# Fitting an antibody to cysteine proteinase inhibitor 8

This site on cysteine proteinase inhibitor 8 from Striga asiatica mixes aromatic rings, charges and small hydroxyl groups across a β-sheet and its neighboring helix and loops. A binder has to cover the nonpolar parts while compensating polar groups for the water they lose.

Target sequence: MSCCGSSSSCSVGSSGRVPWKPILKPRDSKVVGFGKFAASEYSKTMASNNEYLDFKSVTQGATRQVGSRLYVWIEIRARDLGHGGSTDRWRMDLYEEGGEKYLTSATKINN

Starting antibody Fv: VH: QVQLVQSGGGVVQPGRSLKLSCLASGYNVGLHYLNWVKQRPGRGLEWIGRIHFGIDDIHYNQDFKDRFTISRDKSKNTLYLQMNSLRPEDTAVYYCARTGTFGFEDWGQGTLVTVSS VL: DIQMTQSPSTLSASVGDRVTITCKASENIFNQLSWYQQKPGKAPKLLIYGASNLQTGVPSRFSGSGSGTDFTLTISSLQPDDFATYYCGQYDFEPTTFGQGTKVEVK

Predicted complex (target, then binder):
């Protein structure tokens, strides 16, 4: 199929719309690498607020390549070492471009 | 509690400029996008653009790119919309809104801009 | 640009009614659709994300369904607090676009 993913409106050279691809192996080293990066970047950004995430695992996520950017969202388990050490679930959004990763959203998932 | 507090609106003549503000608090502001959304009276919602508060990433709806500029001041946690060469069709309520993975999760209270002679 | 078309534009209903609002996208947007509620003089409020997921704090009488191009918001039993204008929006393809709105008003 020459269209981007499952989009029914694809045309040659005009649409780059690509569906999110589920991460099938959340323990894969590259996926774990995204999780470690997200926790580390959160911690560096939030150090002044005494917020430090100790990465535990990736539980689910998806990726999407759009041009030169690989977009990634992942749900991670991480422990907040600065506030009682509870393990919580976090939604992390990031992209990779030119060999660099950029954290674009970090949200604790409430039950 | 996420709070987006807006200011800077008013009544102006066509051809003039306004700068709108949106003060963000109650979340990790430097880790998220903030957006501007326009709502004309009796019309739907129209996305203007977004900027990330932590990284150098800004996106515009092409319909607004010529006359509107989005910026932010990281030290003040404040989003700005600079609107130039205002026209009567720019009369609208302007919202700032935080984008997460789940769409526009949090919205400011809106700022009315009226462009009339 | 992806155009979002809602039906109906206006809907008259009574407390207790089952209300259904539809939204059609001009292109496949998978499940990347959100529903918003707006009352006069107030900002929109997120109700449903990812086509079918209920936002925290939203009453369970609200539900969403659909994928691809055709989506539905349902209020199972309309309450007085539900008279408002409802918008669908796709949020993952630039430019982000919204439907024109559906006003649910007292019959």
């Amino acid at each position: 199929m020459s269209c981007c993913g499952s989009s029914s409106s694809c045309s040659v050279g005009s649409s780059g719309r690509v569906p999110w691809k589920p991460i099938l192996k959340p323990r894969d080293s590259k996926v774990v690498g995204f999780g470690k990066f997200a926790a580390s970047e959160y911690s560096k950004t939030m150090a002044s607020n005494n917020e430090y995430l100790d990465f535990k695992s990736v539980t689910q996520g998806a990726t999407r390549q759009v041009g030169s950017r690989l977009y990634v969202w992942i749900e991670i388990r991480a422990r907040d070492l600065g506030h009682g050490g509870s393990t919580d679930r976090w939604r992390m959004d990031l992209y990779e471009e030119g060999g660099e990763k950029y954290l674009t959203s970090a949200t604790k998932i409430n039950n | 509690q996420v709070q987006l507090v807006q200011s800077g609106g008013g009544v102006v003549q066509p051809g003039r400029s306004l700068k709108l503000s949106c003060l963000a608090s109650g979340y990790n502001v430097g880790l998220h996008y903030l957006n501007w959304v326009k709502q004309r009276p009796g019309r739907g919602l129209e996305w203007i653009g977004r900027i990330h508060f932590g990284i150098d990433d800004i996106h515009y709806n092409q319909d607004f790119k010529d006359r509107f500029t989005i910026s932010r001041d990281k030290s003040k946690n404040t989003l700005y919309l600079q609107m130039n060469s205002l026209r009567p069709e720019d009369t609208a309520v302007y919202y700032c809104a935080r984008t997460g993975t789940f769409g526009f999760e949090d919205w400011g209270q809106g700022t009315l801009v009226t462009v009339s002679s | 640009d992806i155009q979002m078309t809602q039906s109906p534009s206006t809907l008259s209903a009574s407390v207790g009614d089952r209300v259904t609002i539809t939204c059609k996208a001009s292109e496949n947007i998978f499940n990347q659709l959100s529903w918003y509620q707006q009352k006069p003089g107030k900002a929109p409020k997120l109700l449903i994300y990812g086509a079918s997921n209920l936002q925290t704090g939203v009453p369970s009488r609200f539900s969403g369904s659909g994928s691809g191009t055709d989506f539905t918001l349902t209020i199972s039993s309309l309450q007085p607090d539900d008279f408002a204008t409802y918008y669908c929006g796709q949020y993952d393809f630039e430019p982000t676009t919204f439907g024109q709105g559906t006003k649910v008003e007292v019959k």

Numbering is sequential along each chain, and antibody residues are marked heavy or light. All structures and binding effects described here come from prediction, with no laboratory measurement behind them.

## Heavy I55L, light P95S

Heavy I55L in CDR-H2 with light P95S in CDR-L3 scores above the start and becomes the current lead. The leucine keeps the packing against target Y102 but leaves Y95, while light 95 has no stable contact either way. The antibody shifts, trading hydrogen bonds at target S105 and A106 for one at T107 and new packing on R17 and W20. This repositioning may explain the gain.

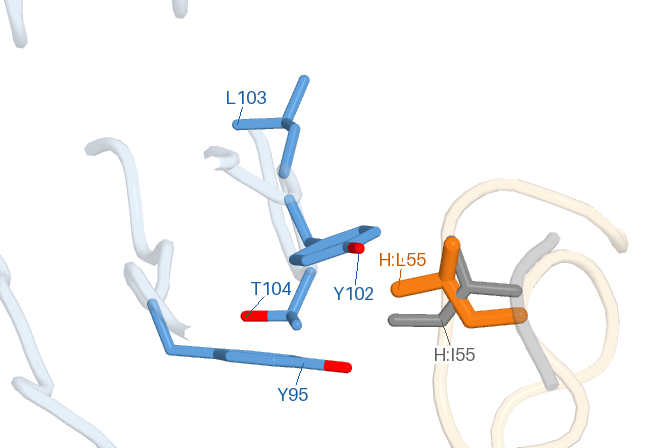
Heavy I55L near target Y95 and Y102, with the old side chain gray, the new one orange and target residues blue. Each close-up shows one of several predicted models, with close polar atoms joined by dashes; the text follows the consensus of the predictions, so the two can differ.

## Heavy N28T and D57F, light D92R

Combining heavy N28T and D57F with light D92R is computed to be highly unfavorable, and no reliable pose emerges. In the lead, heavy D57 pairs with target R69, and light D92 with target R17 and R64. Removing both acids and placing arginine among arginines plausibly turns attraction into repulsion.

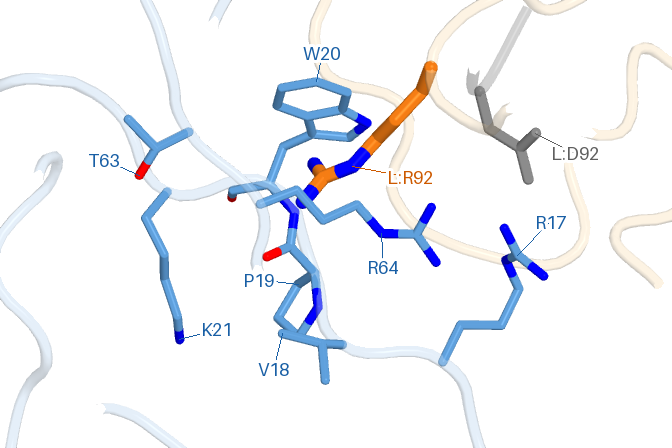
Light D92R, laid onto the earlier pose, near target R17 and R64.

## Heavy N28D and L31Y

The CDR-H1 pair heavy N28D and L31Y scores far below the lead. Aspartate lacks asparagine's amide donor and loses the hydrogen bond to the target T45 backbone. Tyrosine still covers target T45 and M46 but misses Y42. Either loss could matter.

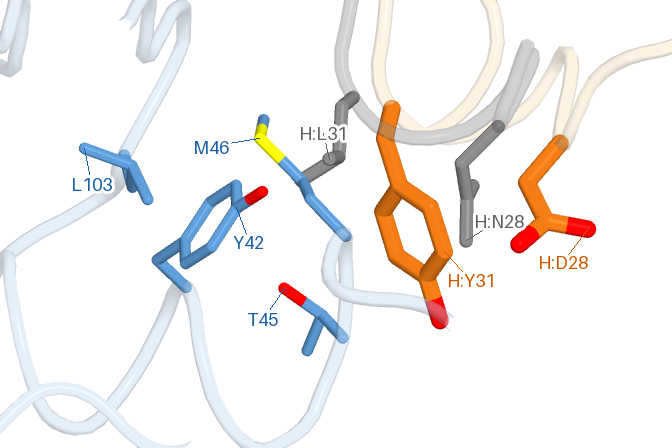
Heavy L31Y and N28D beside target Y42, T45 and M46.

## Heavy G100W, light Y49D and N53D

Heavy G100W with light Y49D and N53D is predicted to weaken binding greatly. Where glycine grazed the sheet, the CDR-H3 tryptophan packs against target T107 and makes a backbone hydrogen bond to S105. Light D53 bonds to target N111, while framework light D49 loses a faint touch on target I109. Heavy N28 also leaves target M46, but these contacts hardly explain so large a drop.

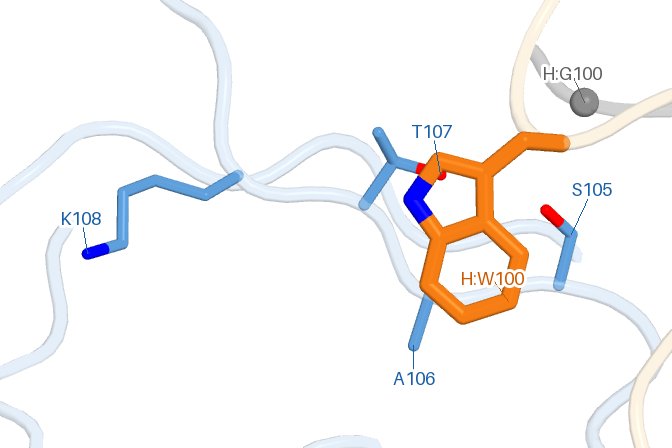
Heavy G100W beside target S105 and T107.

## Heavy T101G, light Y49N and F93Y

With heavy T101G and light Y49N and F93Y, the design scores about level, and the lead stands. Glycine gives up the hydrogen bond to target T107, and light N49 makes no lasting contact. Light Y93 leaves target D93 but stays against W20 and Y71, suggesting that either ring can serve.

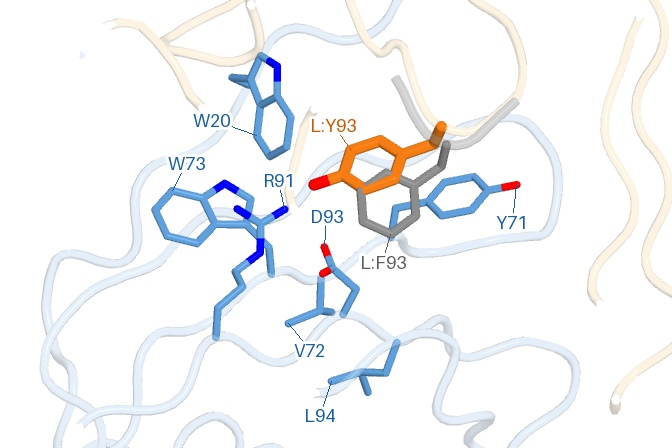
Light F93Y among target W20, Y71 and D93.

## Light Q32L, Y49G and D92G

Light Q32L, Y49G and D92G give a design far inferior by the score, with no dependable pose. Leucine cannot reproduce the CDR-L1 glutamine's hydrogen bonds to target W20 and W73, and light G92 offers the target's arginines no charge. Both are plausible causes.

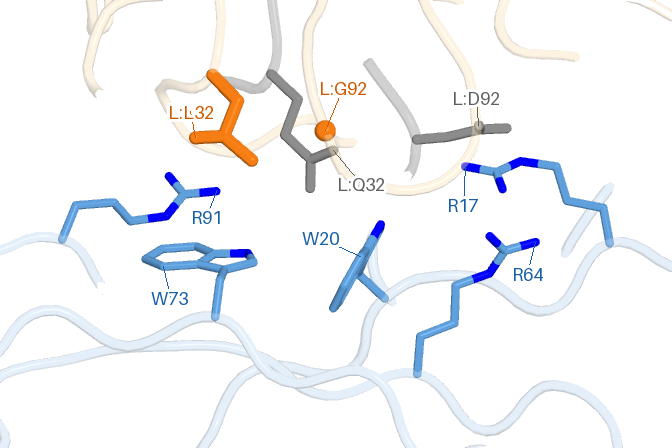
Light Q32L and D92G with target R17, W20, R64 and W73.

## Heavy N28D, light D92A

Heavy N28D with light D92A scores far below the lead. The bond to the target T45 backbone disappears again, and alanine exchanges the salt bridges to target R17 and R64 for a backbone hydrogen bond to W20. Light F93 and E94 also leave target Y71, so light D92 may help position its loop.

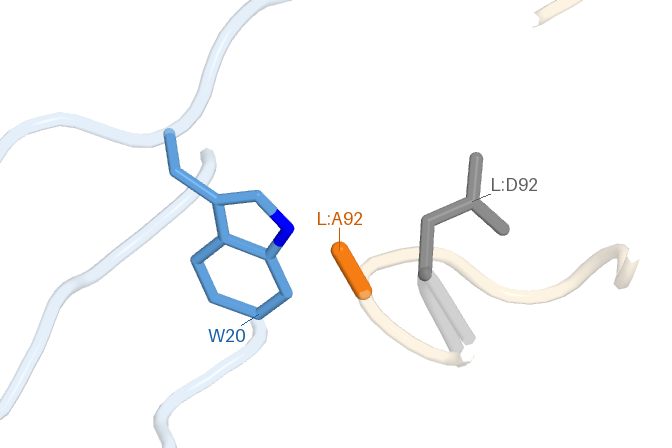
Light D92A near target W20, with the old binder laid onto the new pose.

## Light Q32W and F93K

Light Q32W and F93K are together computed to be unfavorable. Tryptophan rests against target W20 and W73 without glutamine's hydrogen bonds. Lysine forms a salt bridge with target D93 but abandons W20, and the ion pair apparently fails to repay these losses.

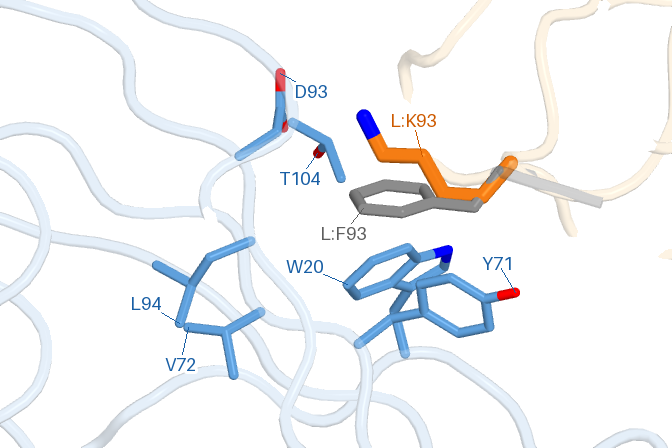
Light F93K near target W20, Y71 and D93.

## Light N31A and D92Y

Binding is predicted to weaken sharply with light N31A and D92Y. Alanine gives up only a glancing contact with target W73. The likelier cause is tyrosine, which lies against target W20 in place of the salt bridges, while light E94 loses target Y71.

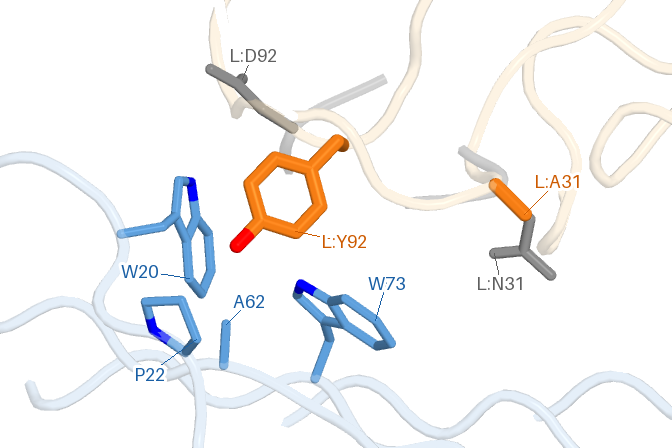
Light D92Y and N31A near target W20 and W73, with the old binder laid onto the new pose.

## Heavy G100L and T101A

Heavy G100L and T101A produce a design superior by the score, which becomes the current lead. Leucine only brushes target S105 and T107, as glycine did, and alanine loses threonine's hydrogen bond to T107 and most of its packing there and on R91. The contacts do not account for the gain.

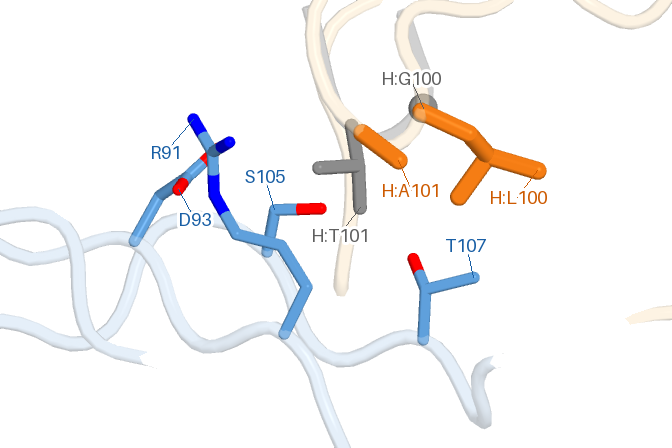
Heavy T101A and G100L beside target R91, S105 and T107.

## Heavy N28H, light Q32I and D92V

Heavy N28H with light Q32I and D92V scores below the new lead. Histidine adds packing on target T45, and isoleucine moves from target W20 to W73. Valine touches W20 but forfeits the salt bridges, probably the main cost even though light E94 picks up target R64.

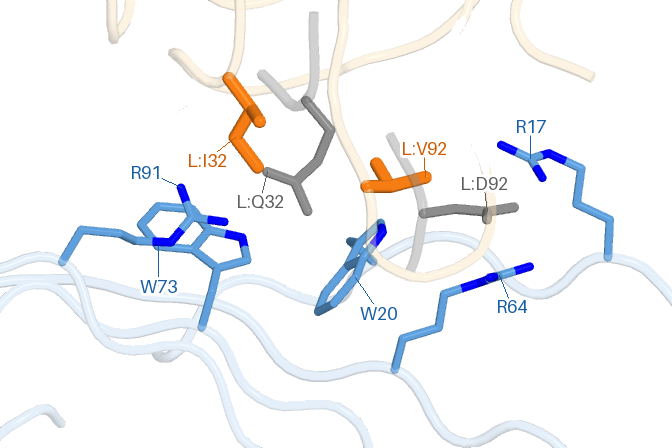
Light Q32I and D92V with target R17, W20, R64 and W73.

## Heavy Y33R and L100M, light T56I

Heavy Y33R and L100M with light T56I are predicted to weaken binding. Arginine trades tyrosine's packing on target T104 for a salt bridge to D93 and a hydrogen bond to S105. Methionine adds a backbone bond to target S105, and light 56 stays peripheral. The new polar bonds may not offset lost packing and the cost of desolvating arginine.

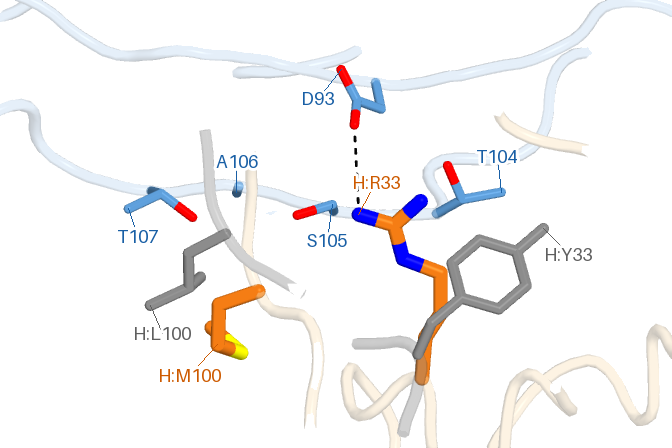
Heavy Y33R and L100M near target D93, T104 and S105.

## Heavy I58L, T99E and L100G

The design with heavy I58L, T99E and L100G is inferior by the score. Heavy 58 stays off the target, glutamate loses a faint touch on target S105, and glycine grazes the same residues as leucine. Direct contacts explain little, though an unpartnered charge or a looser CDR-H3 could contribute.

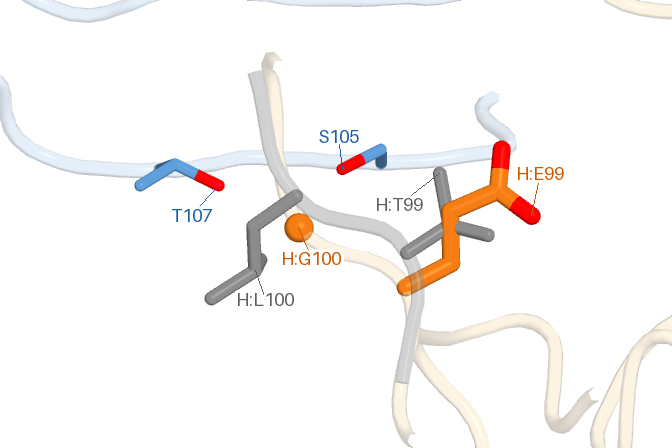
Heavy L100G and T99E beside target S105 and T107.

## Heavy L100N, light F30W and Y91R

Heavy L100N with light F30W and Y91R leaves the score essentially unchanged and is not carried forward. Asparagine packs against target T107, and tryptophan keeps target P22 and W73 while swapping A62 for W20. The new arginine pairs with target D93 but sits near target R91, so attraction and repulsion may cancel.

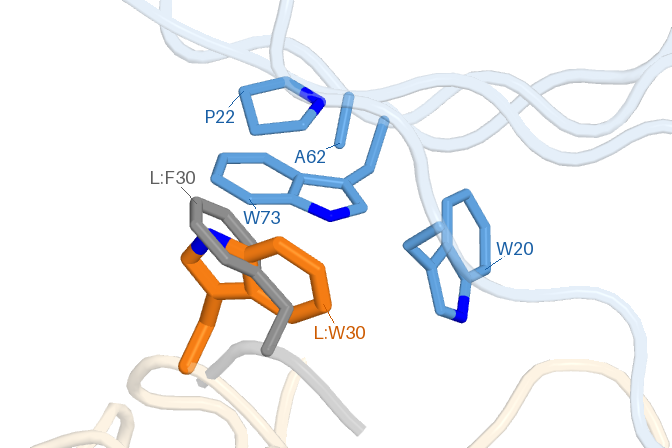
Light F30W among target W20, P22, A62 and W73.

## Light N31Y and D92V

Light N31Y with D92V is computed to be unfavorable. Tyrosine turns a marginal contact into packing on target Q60 and W73 and a hydrogen bond to E75. Valine again replaces the salt bridges with packing on target W20, a loss that seems to outweigh those additions.

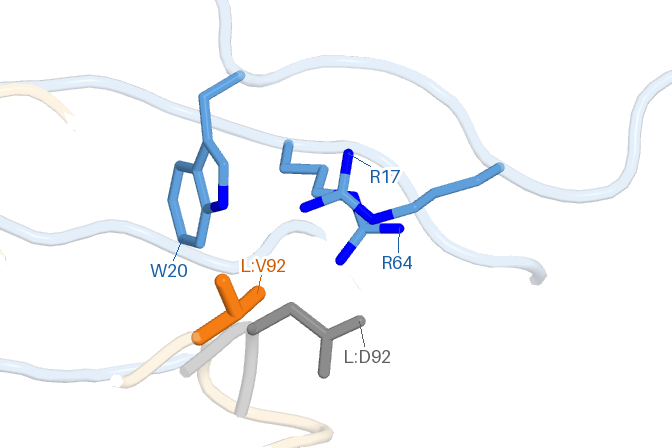
Light D92V near target R17, W20 and R64.

## Heavy L31K and E105F, light Q32S

Heavy L31K and E105F with light Q32S are predicted to strengthen binding, giving a new lead. Lysine keeps target T45 but releases Y42 and M46, and heavy 105 has no stable contact before or after. Serine withdraws from target W20, perhaps making room for the new hydrogen bonds from light D92 to target W20 and from light N31 to target R91. No single mutation can be credited.

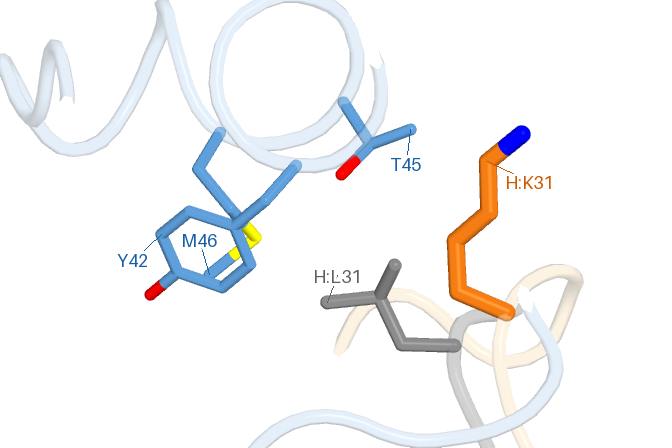
Heavy L31K beside target Y42, T45 and M46.

## Heavy L31K, I55L, G100L, T101A and E105F with light Q32S and P95S

These accumulated mutations give the best design, which scores far above the start and has a confidently predicted interface.

Final sequence: VH: QVQLVQSGGGVVQPGRSLKLSCLASGYNVGKHYLNWVKQRPGRGLEWIGRIHFGLDDIHYNQDFKDRFTISRDKSKNTLYLQMNSLRPEDTAVYYCARTLAFGFFDWGQGTLVTVSS VL: DIQMTQSPSTLSASVGDRVTITCKASENIFNSLSWYQQKPGKAPKLLIYGASNLQTGVPSRFSGSGSGTDFTLTISSLQPDDFATYYCGQYDFESTTFGQGTKVEVK

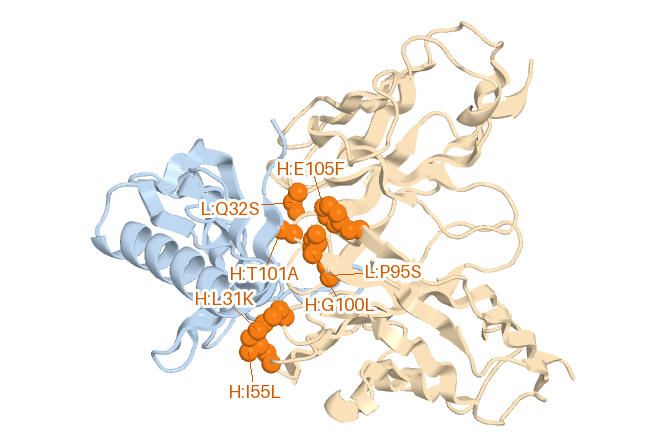
The final complex, with the target pale blue, the binder pale orange and mutated side chains as orange spheres.

The predictions favor an acid at light 92, facing target R17 and R64. Every design that replaces this aspartate scores lower, although none changes it alone. Light E27, light E94 and heavy D57 add acids opposite target R17, R64 and R69, respectively.

Aromatic rings at light 30 and 93 cover the patch around target W20, Y71 and W73. Heavy Y33 and H52 meet target T104, heavy L55 meets target Y102, and heavy F102 spans target R91, T107 and I109. The best design also has a hydrogen bond donor at heavy 28, leucine at heavy 100 and small side chains at heavy 101 and light 32, though their separate contributions are unresolved.

The predictions disfavor designs that put aspartate at heavy 28, exchange the rings at heavy 33 or light 93 for positive charges, or give up the light 92 salt bridges for extra packing.